# Mutational analysis of a minibinder against an OsmC/Ohr family protein

The target is an OsmC/Ohr family protein from Bacillales.

Target sequence (possibly a single domain): MQHKFSMNLSWSQGRNGTGNLSATHLKTHVSIPREMNGPGIGTNPDEMLLGASATCYLITFAALLENSKIPVVTLSMEAEGFVDVTDGVFTYEKIIHKPNVKVAHLTEREERRINRLAHKAEQTCMISKALKGNVQIECHLQIEHTTDGQPSTSTI

Starting binder sequence: GPDDSEFSEAALEEMRDLFAALFESGVATDDQLDQVETIIFNYSMYGTVTASEGLRRIREIIRRARQ

Co-folded model of the target and the binder:
Amino acid sequence: MQHKFSMNLSWSQGRNGTGNLSATHLKTHVSIPREMNGPGIGTNPDEMLLGASATCYLITFAALLENSKIPVVTLSMEAEGFVDVTDGVFTYEKIIHKPNVKVAHLTEREERRINRLAHKAEQTCMISKALKGNVQIECHLQIEHTTDGQPSTSTI
Amino acid sequence: GPDDSEFSEAALEEMRDLFAALFESGVATDDQLDQVETIIFNYSMYGTVTASEGLRRIREIIRRARQ
Repeated sequence: MQHKFSMNLSWSQGRNGTGNLSATHLKTHVSIPREMNGPGIGTNPDEMLLGASATCYLITFAALLENSKIPVVTLSMEAEGFVDVTDGVFTYEKIIHKPNVKVAHLTEREERRINRLAHKAEQTCMISKALKGNVQIECHLQIEHTTDGQPSTSTI
Repeated sequence: GPDDSEFSEAALEEMRDLFAALFESGVATDDQLDQVETIIFNYSMYGTVTASEGLRRIREIIRRARQ
């Protein structure tokens, strides 16, 4: 079975112009980013690829955590994309996924499980698989504890 | 189960409960836990495993872990 997604785009003027992108739920202006000496209006392909990669990773990781019944308080993520420019050629080289999992309490076994799930999410994510062999993808997991660093007081 | 052709929330929760019990028992290796996680994910996200086949495989992993 195949699922189809559709999008319409339009563009006004040349390099310093802007465009419109419209899908069922995604609607935005687009232009060449300032990092590539463009107007920096709306979003751009570099952010959209990064967003697709990060969203797919986070959805996958959230599902794995739920299936393992990890007591997640919050799940959030930062992501970074790296574009090389050599002899005027732009190459999307690397994406770093930086997930952050906040938990109320965690045993060492549960922490080890979360680390394994973070790597499994990278291997499982559909977009990461589509990029494999072309863009290097790394996962830098951070685990936060709501009681981390709180001193325990011993009695007797 | 009676109808394996459709997604079942009850079957998914049963698989999650089996994972939690296996994890709590302390008898499974990390690789065995990974195998159970893969079965649950394939059922819930990809639909590449039926509910009855997923439960059968998970129960077999549990049986082997307890030997």

All structures and binding effects described here are computational predictions, not experimental measurements.

## 1. L12Q, D30Y, I40Y

With L12Q, D30Y and I40Y, the binder ranks far worse than its parent, the starting design, which is retained. In the parent, Asp30 forms a salt bridge with target Arg112, and Ile40 rests against target Asn67, which binder Leu12 only grazes. The variant cannot be placed reliably; the lost charge and two bulky rings are possible causes.

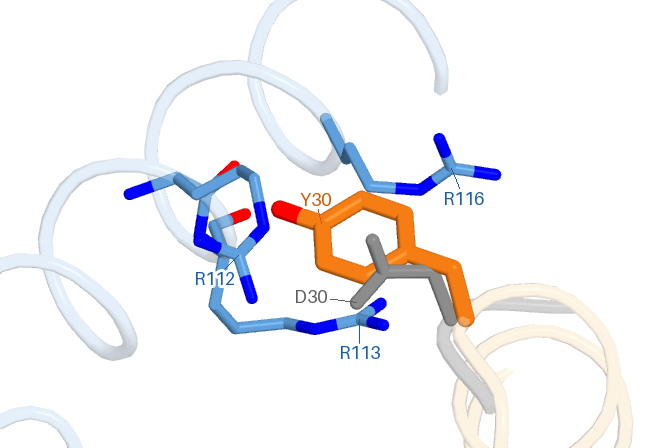
D30Y, overlaid on the parent's pose near target Arg112, Arg113 and Arg116, with the old side chain gray, the new one orange and target residues blue. Each close-up shows one of several predicted models, with close polar atoms joined by dashes; the description keeps to bonds found in a majority of the models.

## 2. F19K, D34W, E37N

The calculation strongly disfavors F19K, D34W and E37N, and the parent stays. Binder Asp34 pairs with target Arg113 and Arg116, while binder Phe19 and Glu37 both contact target Ser68. No dependable complex emerges, perhaps because removing two acids and adding a lysine suits this basic surface poorly.

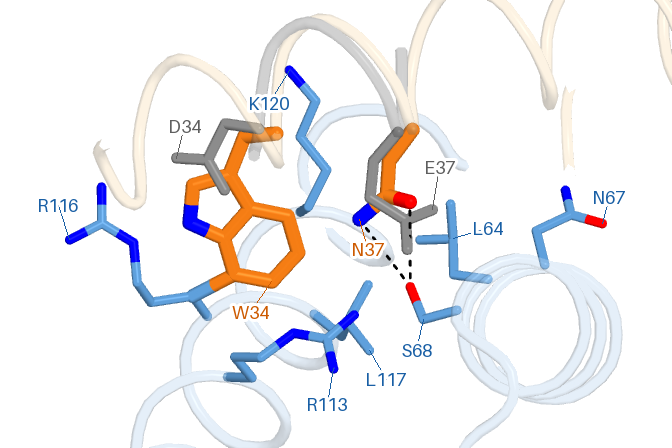
E37N and D34W beside target Ser68, Arg113, Arg116 and Lys120.

## 3. R16E, E37Q

The R16E, E37Q variant is a far poorer predicted binder and is dropped. The parent's Arg16 forms a salt bridge with target Glu66 and a hydrogen bond with target Asn67. The new contacts are uncertain, but a glutamate here could repel Glu66, and E37Q removes an acid near target Lys120.

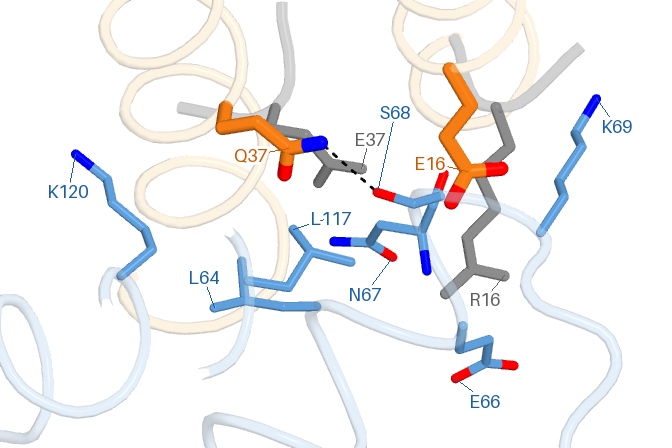
E37Q and R16E with target Glu66, Asn67, Ser68 and Lys120.

## 4. R16K, E37H, M45V, Y46W

Together, R16K, E37H, M45V and Y46W rank worse and are not kept. Binder Met45 and Tyr46 only brush the target in the parent, whereas its Arg16 and Glu37 make polar contacts. The latter pair is the likelier source of the loss, although no reliable pose confirms this.

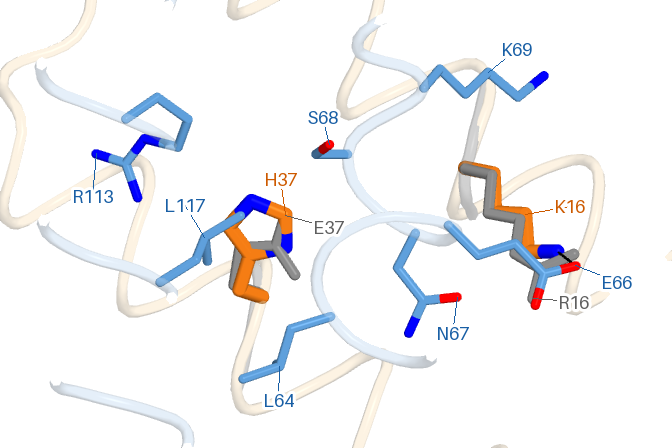
E37H and R16K near target Glu66, Asn67, Ser68 and Arg113.

## 5. F19N, T38D, F41Y

The variant carrying F19N, T38D and F41Y is predicted to bind better and becomes the parent. Where binder Phe19 simply lay against target Ser68, Asn19 hydrogen-bonds to that serine and to the target backbone at Asn67. Binder Asp38 turns the threonine's hydrogen bond with target Lys120 into a salt bridge. Binder Tyr41 covers the same patch as phenylalanine: target Thr60, Ala63, Leu64 and Thr124.

Elsewhere, binder Glu37 gains a salt bridge with target Arg113, and binder Asp30 switches its ion pair from target Arg112 to Arg116. Better polar complementarity plausibly explains the gain, but no mutation is isolated.

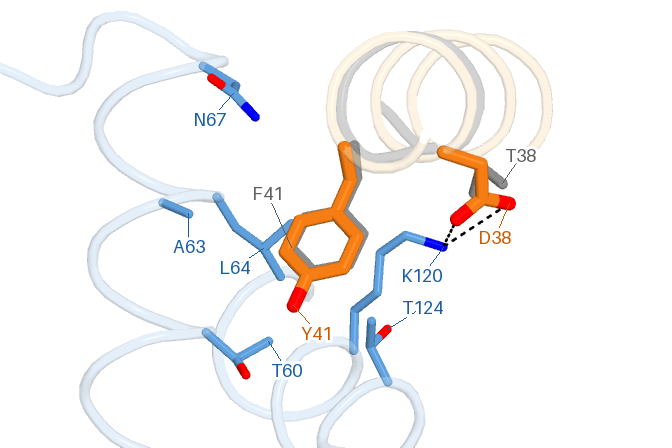
F41Y and T38D with target Thr60, Ala63, Leu64, Lys120 and Thr124.

## 6. L33Y, E37F, I40H

L33Y, E37F and I40H make the modelled interaction much weaker and are discarded. In the parent, Leu33 and Ile40 lie against target Arg113 and Asn67, respectively. Phenylalanine cannot reproduce binder Glu37's polar bonds to target Ser68 and Arg113, and three new rings may crowd the interface, whose geometry becomes uncertain.

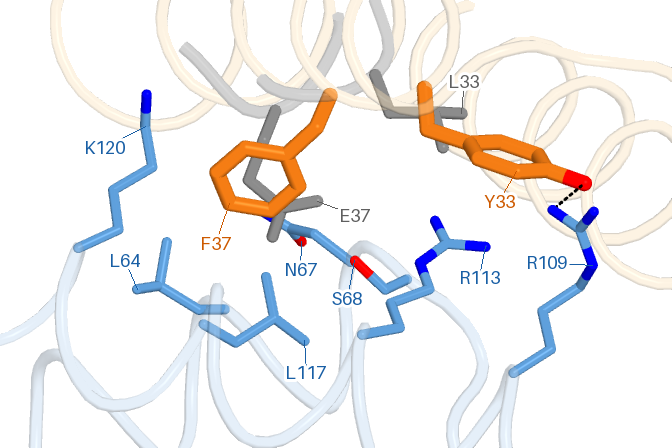
E37F and L33Y near target Ser68, Arg113, Leu117 and Lys120.

## 7. R16K, I40L

The pair R16K and I40L ranks far worse, leaving the parent unchanged. Binder Lys16 keeps the salt bridge with target Glu66 but loses arginine's hydrogen bond to target Asn67 and its contact with Lys69. Binder Leu40 still meets target Asn67, while binder Asp31 loses its salt bridge with target Arg116. Charge alone may not substitute for the branched guanidinium group, though I40L could also contribute.

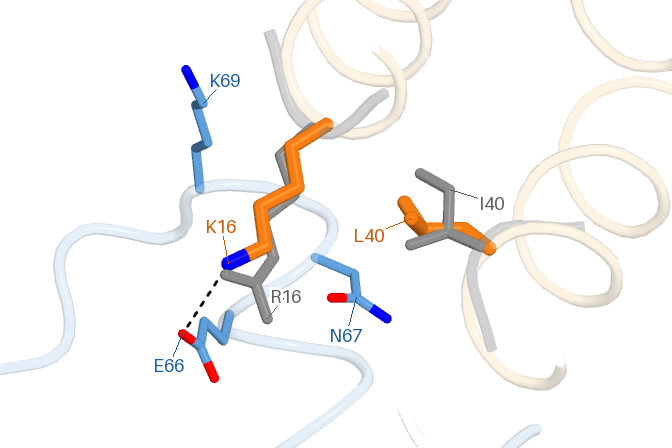
R16K and I40L beside target Glu66, Asn67 and Lys69.

## 8. R16M, E37I

R16M with E37I is strongly disfavored by the calculation and is set aside. Both new side chains preserve the old packing, but binder Met16 loses the polar bonds to target Glu66 and Asn67, and binder Ile37 those to target Ser68 and Arg113. Filling the space without this chemistry appears insufficient.

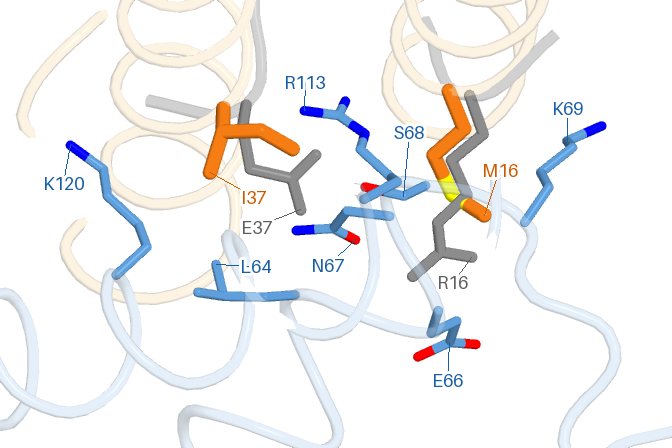
E37I and R16M with target Glu66, Asn67, Ser68 and Arg113.

## 9. L33F, E37D

With L33F and E37D the modelled interaction gets stronger, and both are carried forward. Binder Phe33 lies against target Arg113, as leucine did. The shorter binder Asp37 keeps the salt bridge with this arginine but gives up glutamate's other contacts. Binder Asn19 gains a hydrogen bond to target Arg113, while binder Asp31 and Asp34 lose salt bridges with target Arg116 and Arg113, respectively. Surrounding one arginine with a ring, an acid and an amide may outweigh those losses.

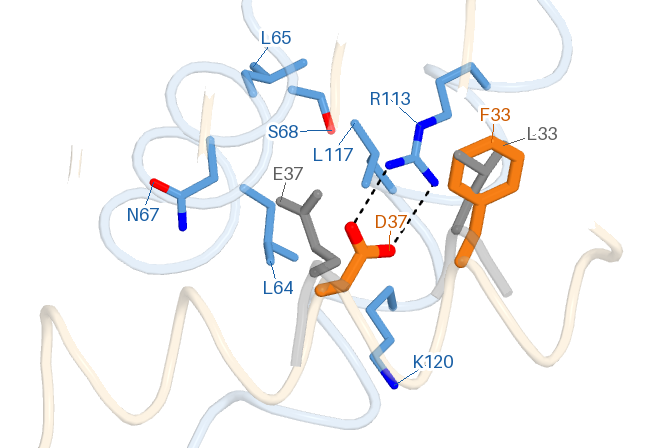
E37D and L33F near target Ser68, Arg113, Leu117 and Lys120.

## 10. N42D, Y46N, V49T, S52D

N42D, Y46N, V49T and S52D yield a better predicted binder, which becomes the parent. None of these positions touches the target consistently before or after, so their contacts do not explain the result. Binder Met45 newly settles against target Ala63, and the added negative charge may complement the basic site from a distance.

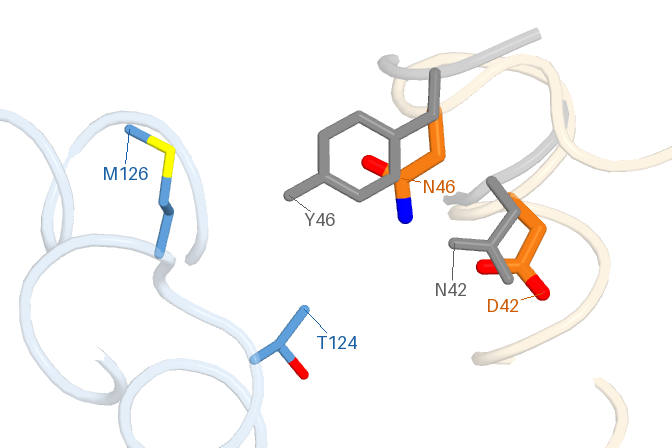
Y46N and N42D with target Thr124 and Met126.

## 11. E13Q, R16H, F33I

Combining E13Q, R16H and F33I gives a variant that ranks far worse, so the parent stands. Binder Gln13 and His16 lack the former salt bridges with target Lys69 and Glu66, respectively, although the histidine still hydrogen-bonds to target Asn67. Binder Ile33 stays against target Arg113. The lost ion pairs, including that of binder Asp34 with target Lys120, probably contribute.

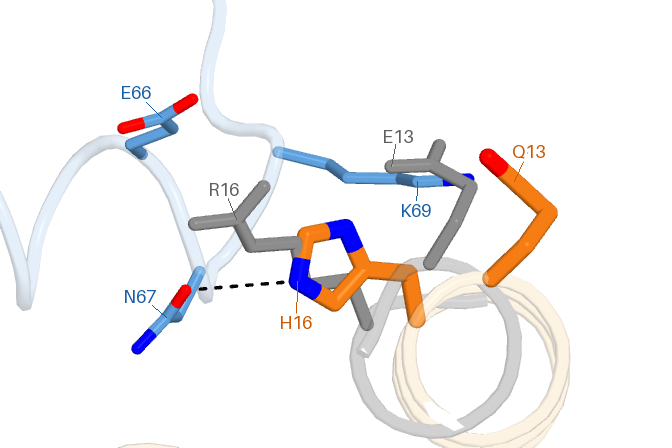
R16H and E13Q beside target Glu66, Asn67 and Lys69.

## 12. R16N, F33W, I40S

The R16N, F33W, I40S variant is predicted to bind much worse and is dropped. Binder Asn16 no longer reaches target Glu66, and binder Ser40 hardly meets target Asn67, though binder Trp33 maintains contact with target Arg113. Binder Asn19 also loses its hydrogen bonds to target Asn67 and Ser68, suggesting that this region loosens.

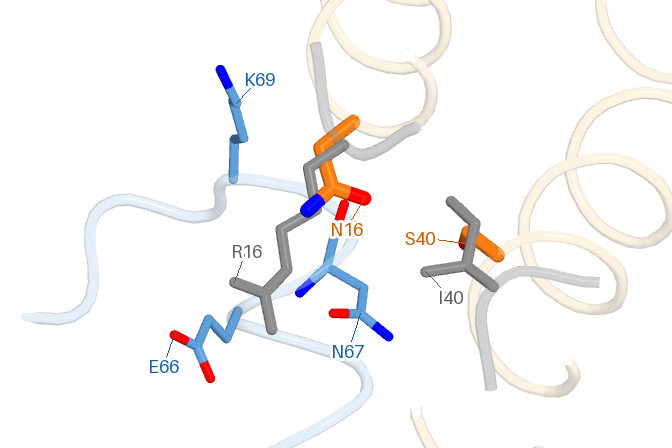
R16N and I40S near target Glu66, Asn67 and Lys69.

## 13. R16N, A20Y, D34E, M45Y

R16N, A20Y, D34E and M45Y greatly weaken the modelled interaction and are not adopted. The parent's Ala20 and Met45 touch target Lys69 and Ala63, and its Asp34 pairs with target Lys120. Without a trustworthy pose, crowding by the tyrosines and loss of the arginine's salt bridge remain conjectures.

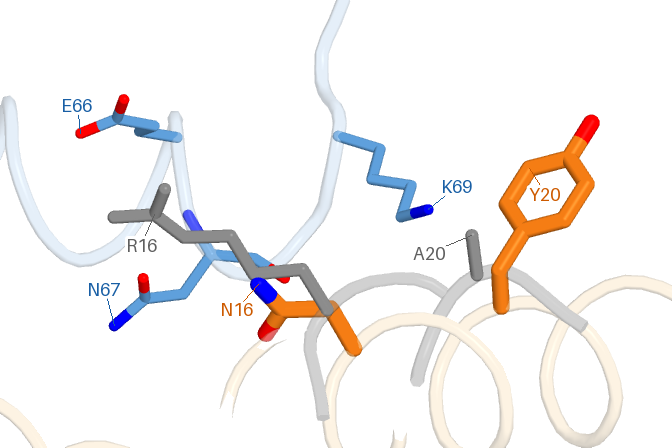
R16N and A20Y with target Glu66, Asn67 and Lys69.

## 14. R16Y, A20M, F23Y

Introducing R16Y, A20M and F23Y produces a far poorer predicted binder, and the parent is kept. Binder Phe23 normally nestles against target Arg109, Glu110 and Arg113. The variant's placement is unresolved, so the added hydroxyl there cannot be separated from the larger residue 20 or the lost pairing with target Glu66.

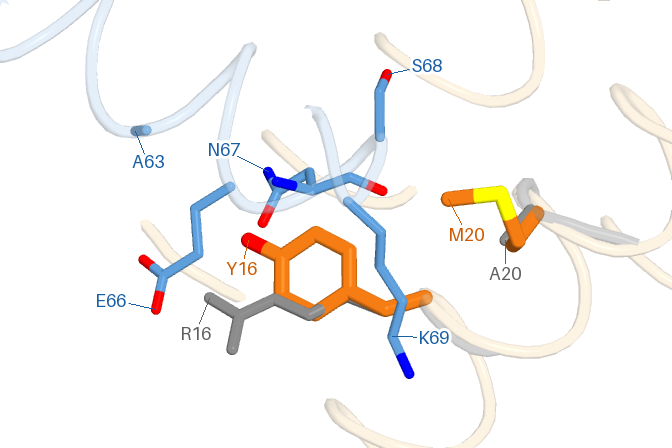
R16Y and A20M, overlaid on the parent's pose near target Glu66, Asn67 and Lys69.

## 15. D17G, N19R, D38Q, Y41T

The set D17G, N19R, D38Q and Y41T ranks far worse and is discarded. It removes the acids that pair with target Lys69 and Lys120, puts a positive charge near target Arg113, and takes away the ring covering target Leu64. Any of these could explain why no well-defined complex is predicted.

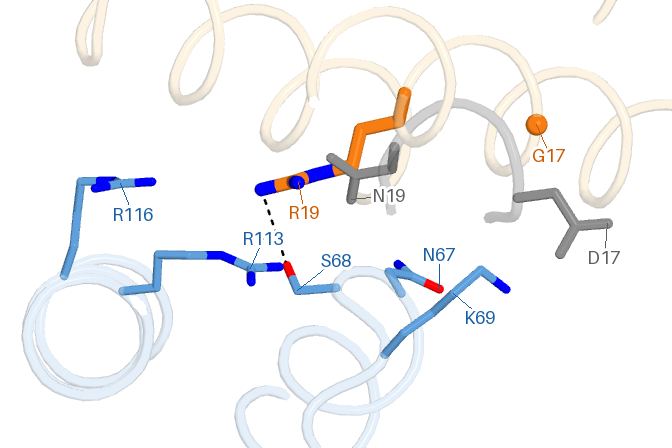
N19R and D17G beside target Asn67, Ser68, Lys69 and Arg113.

## 16. N19H, F23Q, D34R

N19H, F23Q and D34R are heavily disfavored by the calculation; the parent remains. The new contacts cannot be assigned. Binder Arg34 may repel target Lys120, while the other mutations may disturb the hydrogen bonding and aromatic packing around target Arg113.

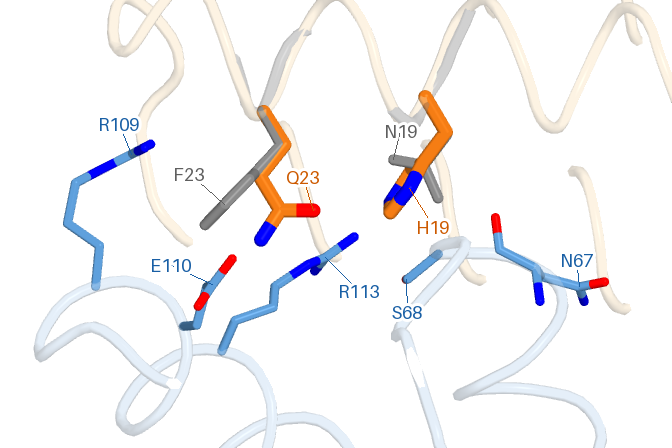
F23Q and N19H, overlaid on the parent's pose with target Ser68, Arg109, Glu110 and Arg113.

## 17. D17P, A20V, D30G, D37R

With D17P, A20V, D30G and D37R, the design is predicted to bind far worse and is not kept. The three replaced aspartates pair with target Lys69, Arg116 and Arg113, respectively. No reliable pose results; besides the lost charges, proline and glycine may destabilize the binder's helices.

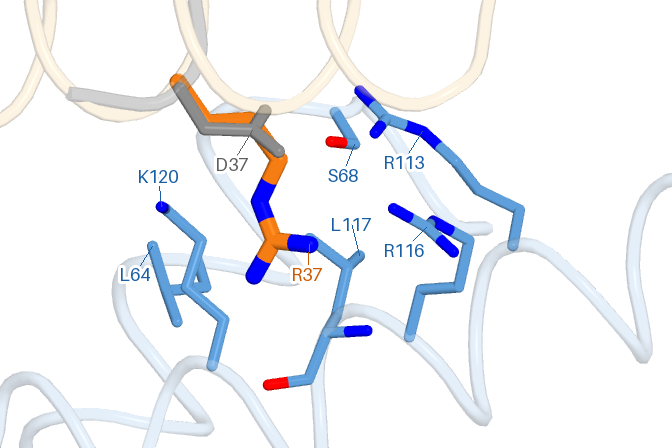
D37R, overlaid on the parent's pose near target Arg113, Arg116 and Lys120.

## Final design and interface preferences

Variant 10 is the best overall and ranks far better than the start. It carries F19N, L33F, E37D, T38D, F41Y, N42D, Y46N, V49T and S52D.

Final binder sequence: GPDDSEFSEAALEEMRDLNAALFESGVATDDQFDQVDDIIYDYSMNGTTTADEGLRRIREIIRRARQ

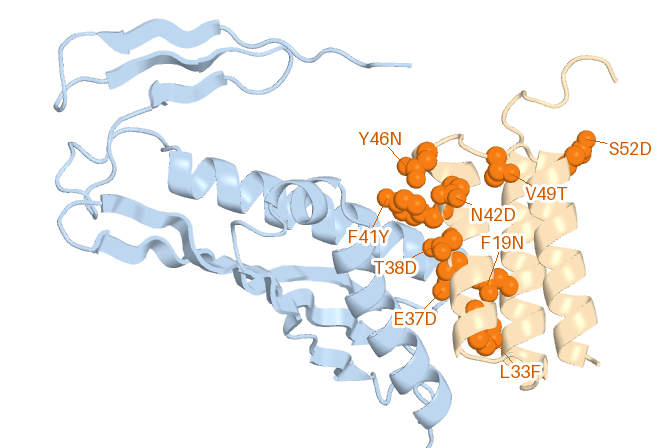
The final complex, with the target pale blue, the binder pale orange and side chains that differ from the start as orange spheres.

Because mutations always come in groups, preferences at single positions are inferences. On the binder's second helix, the predictions favor acids facing target Arg113, Arg116 and Lys120, supplied by binder Asp30, Asp34, Asp37 and Asp38. Packing comes from binder Phe33, Ile40, Met45 and an aromatic ring at 41.

On the first helix, they favor Arg16 against target Glu66 and Asn67, acids at 13 and 17 for target Lys69, a hydrogen-bonding Asn19, a small Ala20 and an aromatic Phe23.

Every variant that replaces binder Arg16 or Ile40, or removes the acid at 37, ranks worse. The predictions also argue against placing basic residues opposite the target's basic helix and against trading salt bridges for packing alone.